Engineer: What surface of the target does the binder cover?

Analyst: The target is an archaeal SecB, a preprotein translocase subunit. The starting nanobody lies along an exposed strand, reaching hydrophobic helix residues and a loop near the C-terminus. All structures and binding effects here are computed, not measured.

Engineer: The target sequence is MIVGDKITKVDAKRGKLKRGLKIETKPEITKISSEEIFAAGEKKEGALVDFTFNISYGKSGHINLEGSLFITGEDEELKQLQKEWKKNKKINDNVFPSLLNRIFEVGLITAIPLSKTLGLPVPLQLPRVNPKQ

The starting nanobody, numbered sequentially rather than by an antibody scheme, is QVQLVETGGGLVQPGGSLRLSCTASGFTLDSDFWTWYRQAPGKQRELVAVIIASYGYINYTDSVRGRFTISRDNTKNMVYLQMNSLKPEDTAVYYCNVNFSSSWGQGTQVTVSS

The first step edits the binder from L to I at position 29, N to K at 59 and S to R at 102. L29, in CDR1, contacts target E24, T25 and S56. N59, in CDR2, rests against target P131, and S102, in CDR3, hydrogen-bonds to target I23. Does predicted affinity go up or down?

Analyst: Down, sharply. No reliable binding arrangement emerges, so I can't describe new contacts or single out an edit.

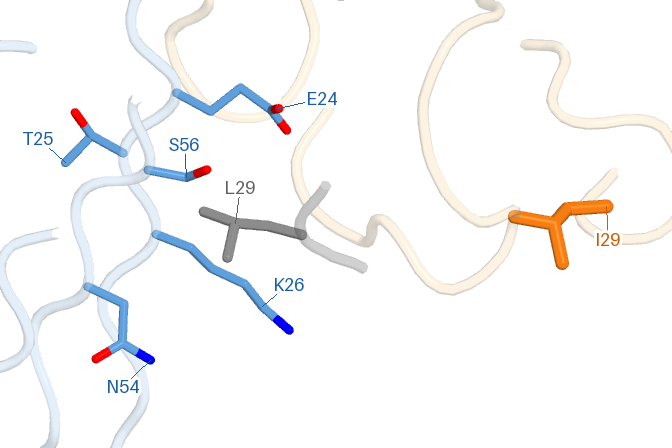
L to I at 29, overlaid on the earlier pose near target E24, T25 and S56, with the old side chain gray, the new orange and target residues blue. Only one of the repeated predictions is pictured each time, with dashes for its possible hydrogen bonds; only those that persist from model to model count as bonds in the text.

Engineer: Next come F to Y at 33, Y to D at 55 and N to S at 99. F33 touches target K26, P27 and L100; Y55 touches target I29, W85 and F96; N99 pairs backbones with target T25. Is binding predicted to strengthen over the best design so far?

Analyst: No, it weakens greatly, and the placement is uncertain. Aspartate may suit Y55's hydrophobic surroundings poorly, but that edit isn't isolated.

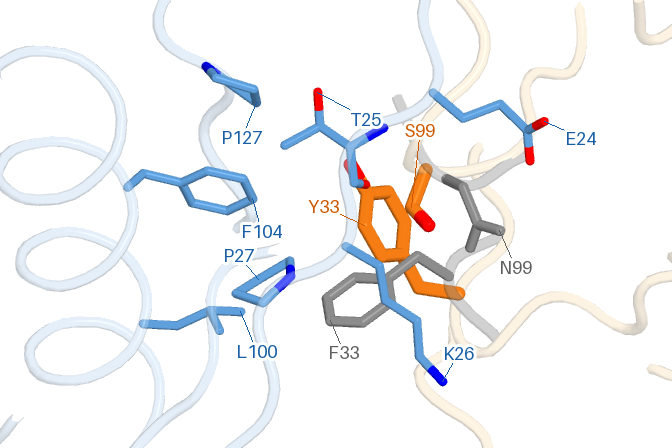
F to Y at 33 and N to S at 99, overlaid on the earlier pose near target T25, P27 and L100.

Engineer: Take L to V at 29, F to L at 33 and S to D at 101. L29 and F33 lie against the target strand, while S101 grazes target I23 and E24. Is this variant predicted to bind more tightly?

Analyst: No, far more weakly, with no dependable model of the complex. Smaller hydrophobic side chains might leave gaps, and aspartate might repel target E24.

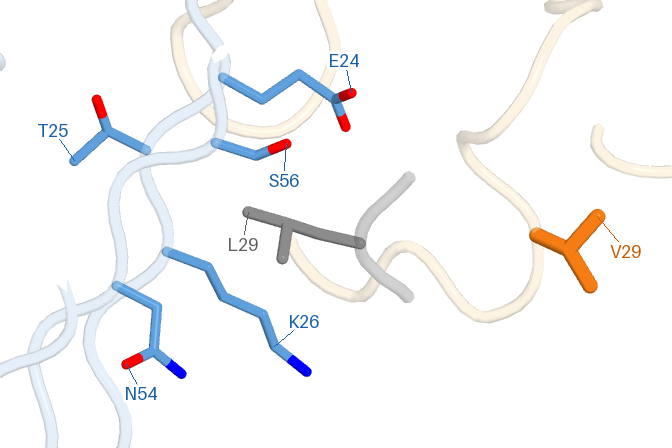
L to V at 29, overlaid on the earlier pose near target E24, T25 and S56.

Engineer: Consider L to D at 29, N to G at 99 and S to L at 101, all residues along target I23 to T25. Is that a stronger or weaker predicted binder?

Analyst: Much weaker, and its position is unresolved. A negative charge beside target E24 or glycine's flexibility could unsettle the strand pairing.

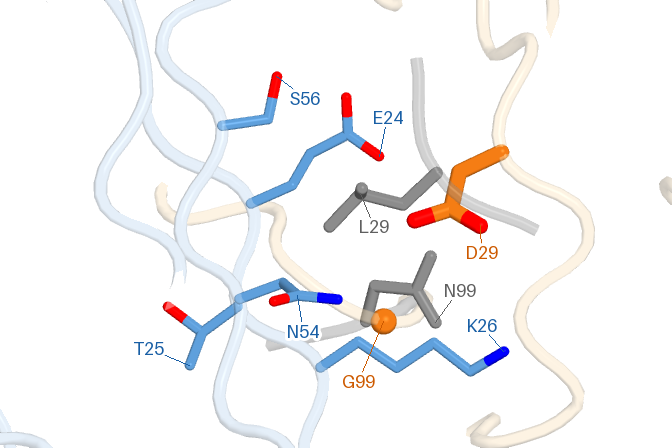
L to D at 29 and N to G at 99, overlaid on the earlier pose near target E24 to K26.

Engineer: What about V to N at 50, in CDR2? V50 only brushes target V129. Does that push predicted affinity up or down?

Analyst: Down. N50 also just brushes V129. Binder Y55 gains target I91, but binder L47 loses target V129 and P131, and Y57 loses its hydrogen bond to V129. A polar group may sit badly at this hydrophobic edge.

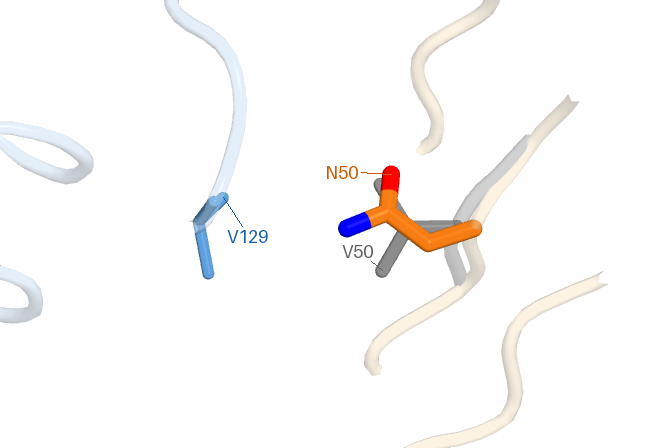
V to N at 50, with target V129.

Engineer: Does S to R at 101, replacing that light touch on target I23 and E24, bring stronger predicted binding?

Analyst: No, it about matches the best design so far, so it isn't kept. R101 forms a salt bridge with target E24, while binder Q1 and V2 lose target K22 and E24. Those losses may offset the gain, and exposed salt bridges often add little.

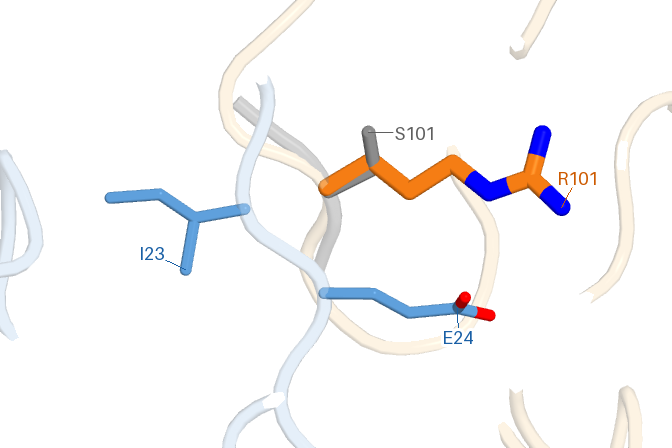
S to R at 101, with target I23 and E24.

Engineer: Now L to N at 29, D to S at 30 and N to D at 59. L29 lies on the target strand, D30 skims target K26, and N59 meets target P131. Is tighter binding expected?

Analyst: No, far weaker binding, without a trustworthy placement. Every variant replacing L29 has fared badly so far, though always alongside other edits.

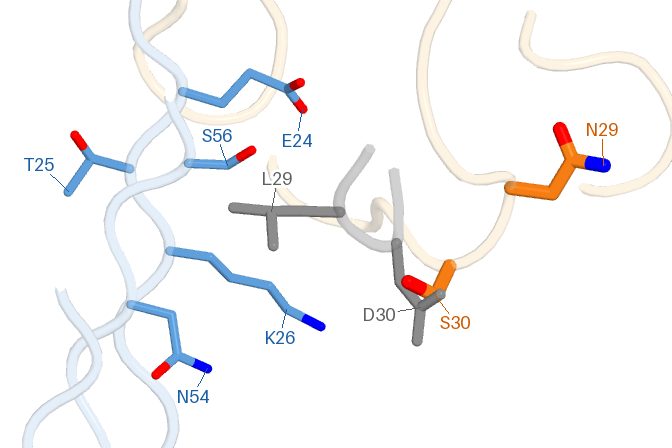
L to N at 29 and D to S at 30, overlaid on the earlier pose near target E24, K26 and S56.

Engineer: S to P at 31 alters a CDR1 residue with no consistent target contact. Stronger or weaker, by prediction?

Analyst: Stronger, and it becomes the best design so far. P31 makes no consistent contact either. However, binder D30's backbone now bonds to target K26, Y37 meets target P127, and N59 bonds to target N130's backbone, while some other contacts fade. Proline restricts the backbone, so it may hold CDR1 in a favorable shape.

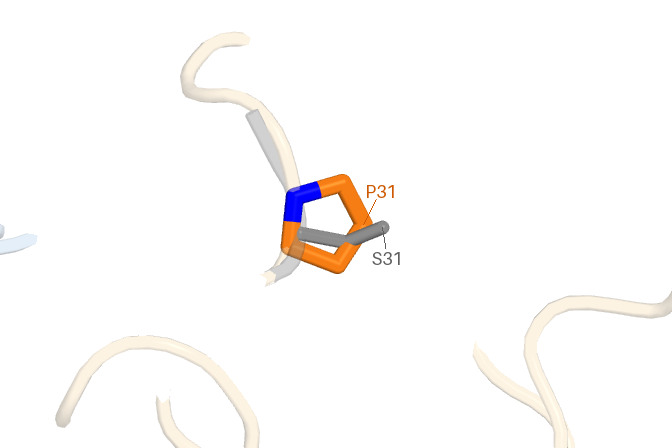
S to P at 31, with no target residue close enough to draw.

Engineer: With P31 in place, take F to W at 33, Y to R at 55 and I to D at 58. F33 touches target P27 and L100. Y55 bonds to target I29's backbone and contacts W85, I91 and F96. I58 has no regular partner. Which way does predicted affinity move?

Analyst: Up, by a lot, and all three edits carry forward. W33 adds target F104 and a hydrogen bond to P27's backbone. R55 still lies against target W85 and F96, bonds to the backbones of I29 and K89, and reaches K90 through its own backbone. D58's backbone bonds to target K132. Tryptophan and arginine both combine broad packing surfaces with hydrogen-bond donors, which plausibly suits this patch, but the credit belongs to the set.

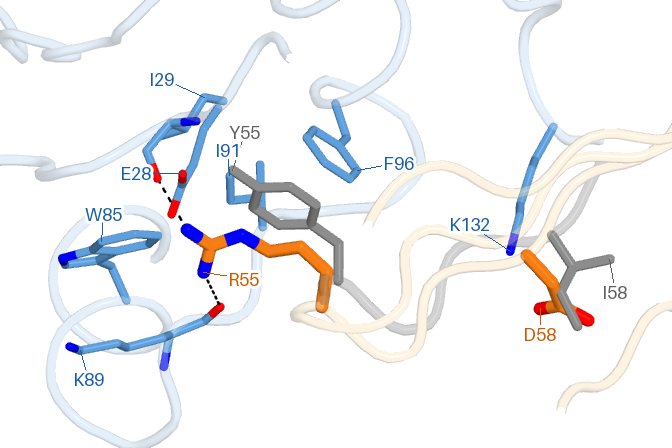
Y to R at 55 and I to D at 58, with target I29, W85, K89, F96 and K132.

Engineer: Next are R to Q at 55, N to W at 59 and F to E at 100. R55 has those contacts, N59 engages target N130 and K132, and F100 nestles among target P27, F104, L126 and P127. Does predicted binding strengthen?

Analyst: No, it weakens greatly. Q55 bonds to target K89 and I91 but loses I29 and W85. W59 finds no stable partner, and E100 only grazes target I23 and T25. A charge probably suits F100's hydrophobic pocket poorly, though any of these edits could contribute.

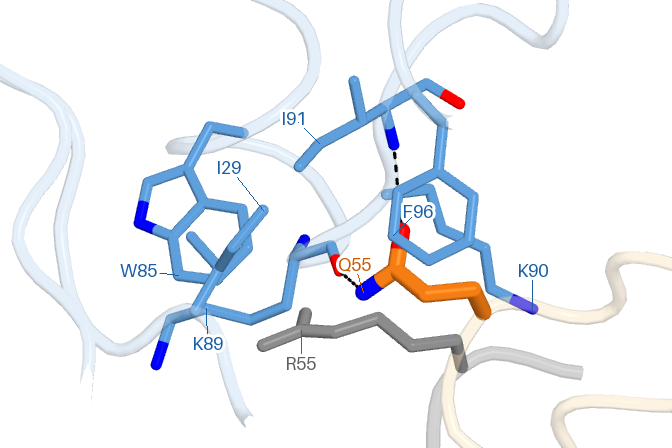
R to Q at 55, with target I29, W85, K89, I91 and F96.

Engineer: N99 pairs backbones with target T25 and leans on K26. With N to M at 99, is the binder predicted to hold more tightly?

Analyst: No, much less tightly. M99 keeps both contacts, yet binder T28 and D30 lose hydrogen bonds to target S56 and K26. Asparagine may support the neighboring CDR1 loop.

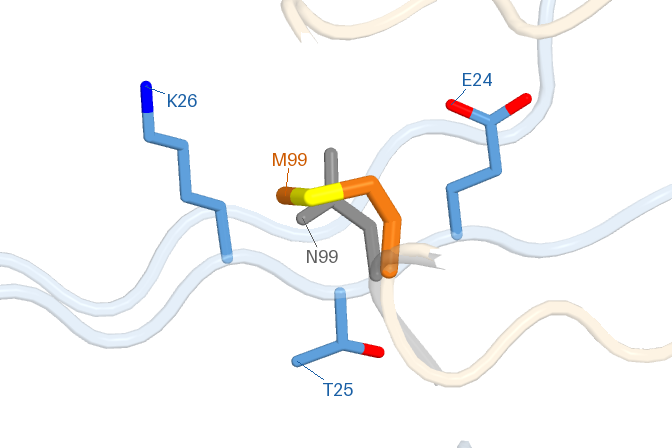
N to M at 99, with target E24, T25 and K26.

Engineer: Consider G to H at 26, G to Y at 56 and Y to Q at 57. The glycines skim target E24 and K90 respectively, and Y57 contacts target D93, F96 and K132. Is the prediction stronger or weaker?

Analyst: Far weaker. H26 has no lasting contact, Y56 still only skims K90, and Q57 trades the ring's contacts for a bond to target I91's backbone. Lost aromatic packing or distorted glycine turns could be responsible.

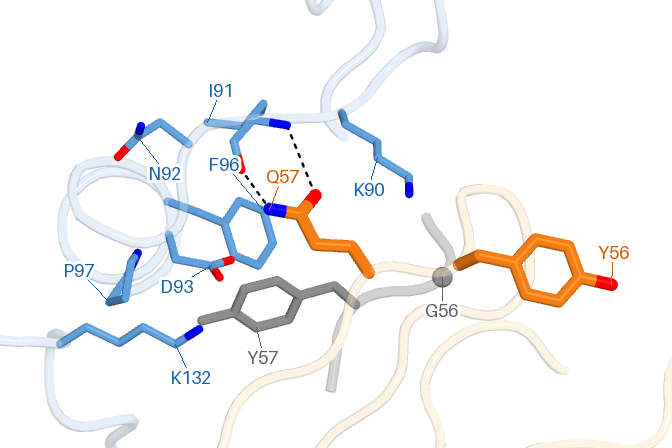
Y to Q at 57 and G to Y at 56, with target K90, I91, D93, F96 and K132.

Engineer: How about F to S at 100 alone, where the ring meets target P27, F104, L126 and P127? Is predicted affinity up or down?

Analyst: Steeply down. S100 retains only L126, and binder W33 and R55 lose their bonds to target P27 and I29. This isolated edit suggests that the ring fills the pocket and steadies the contacts around it.

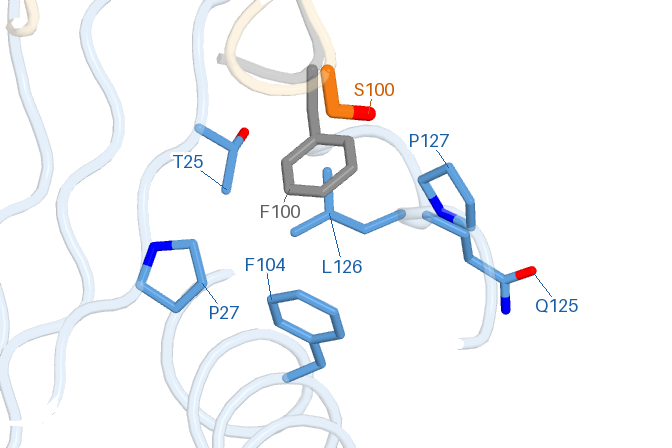
F to S at 100, with target P27, F104, L126 and P127.

Engineer: Does N to H at 99, again against target T25 and K26, give stronger computed binding?

Analyst: No, it falls a long way. H99 preserves those contacts, while binder L29, L47 and R55 lose target T25, P127 and K89 respectively. As with methionine, the local contacts don't explain it; a larger side chain may shift the loops.

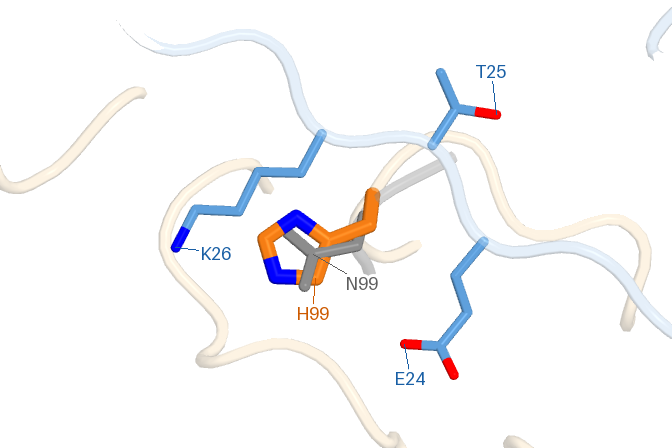
N to H at 99, with target E24, T25 and K26.

Engineer: Take L to M at 29, Y to Q at 57 and N to E at 99. L29 contacts target E24 to K26 and S56, Y57 covers target D93, F96 and K132, and N99 adjoins target T25 and K26. Is the modelled binding tighter?

Analyst: No, much weaker. M29 loses T25, and Q57 shifts toward target K90 and I91 while keeping F96. E99 forms a salt bridge with K26, but binder W33 loses target F104. The new charge pair seems unable to compensate for the altered packing.

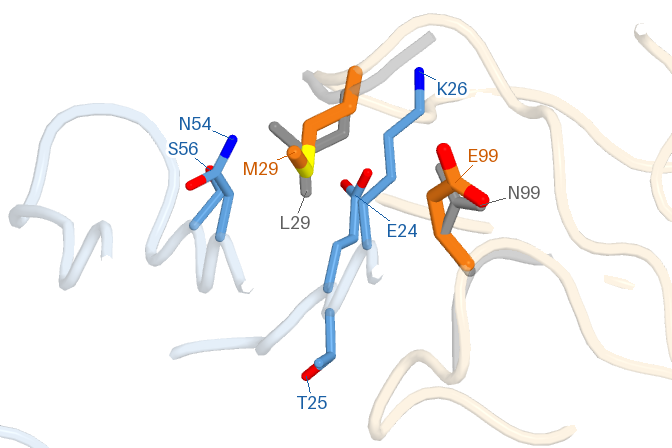
L to M at 29 and N to E at 99, with target E24, T25, K26 and S56.

Engineer: Now R to Y at 55, G to S at 56 and F to G at 100. R55 spans target I29, W85, K89, K90 and F96, G56 brushes target K90, and F100 fills the pocket. A stronger or weaker predicted binder?

Analyst: Far weaker. Y55 keeps target I29, W85 and F96 but loses K89 and K90. S56 has no regular contact, and G100 makes only glancing ones. Given the serine result at 100, emptying the pocket could suffice to explain this.

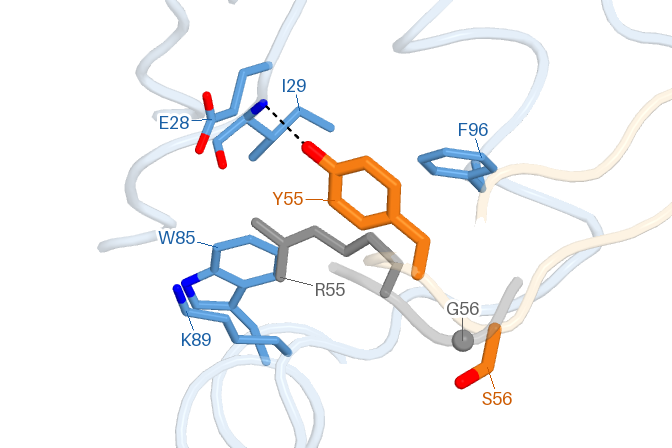
R to Y at 55 and G to S at 56, with target I29, W85, K89 and F96.

Engineer: Which design is best overall?

Analyst: The one with S to P at 31, F to W at 33, Y to R at 55 and I to D at 58. Its interface is modelled confidently, and its predicted binding is far better than at the start. Its sequence is QVQLVETGGGLVQPGGSLRLSCTASGFTLDPDWWTWYRQAPGKQRELVAVIIASRGYDNYTDSVRGRFTISRDNTKNMVYLQMNSLKPEDTAVYYCNVNFSSSWGQGTQVTVSS

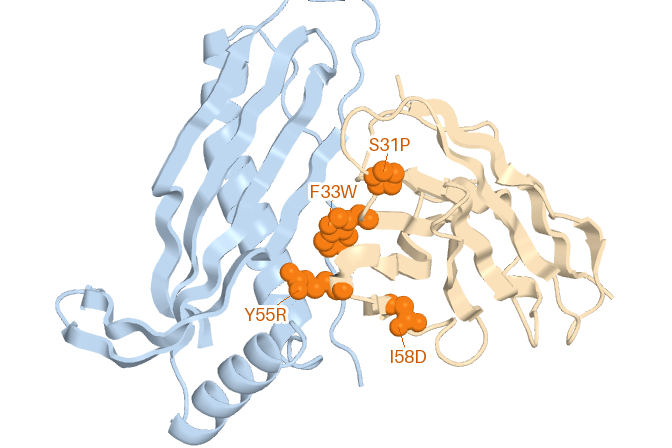
The final complex, target pale blue and binder pale orange, with side chains that differ from the start as orange spheres.

Engineer: What does this target want from a binder?

Analyst: The predictions favor backbone hydrogen bonds along target I23 to K26, made by binder positions 28 to 30, 99 and 102, with asparagine at 99 and proline at 31 probably shaping the loops. They favor a large hydrophobic ring at 100, against target P27, F104, L126 and P127. As a set, they favor tryptophan at 33 beside that ring, arginine at 55 across target W85 and F96, and aspartate at 58 near target K132. Keeping L29 and Y57 looks prudent, though neither is edited alone.

They disfavor small or charged residues at 100, methionine or histidine at 99, and asparagine at 50. Neither variant that adds a salt bridge to the target strand improves predicted binding, so preserve packing and backbone pairing before adding charges.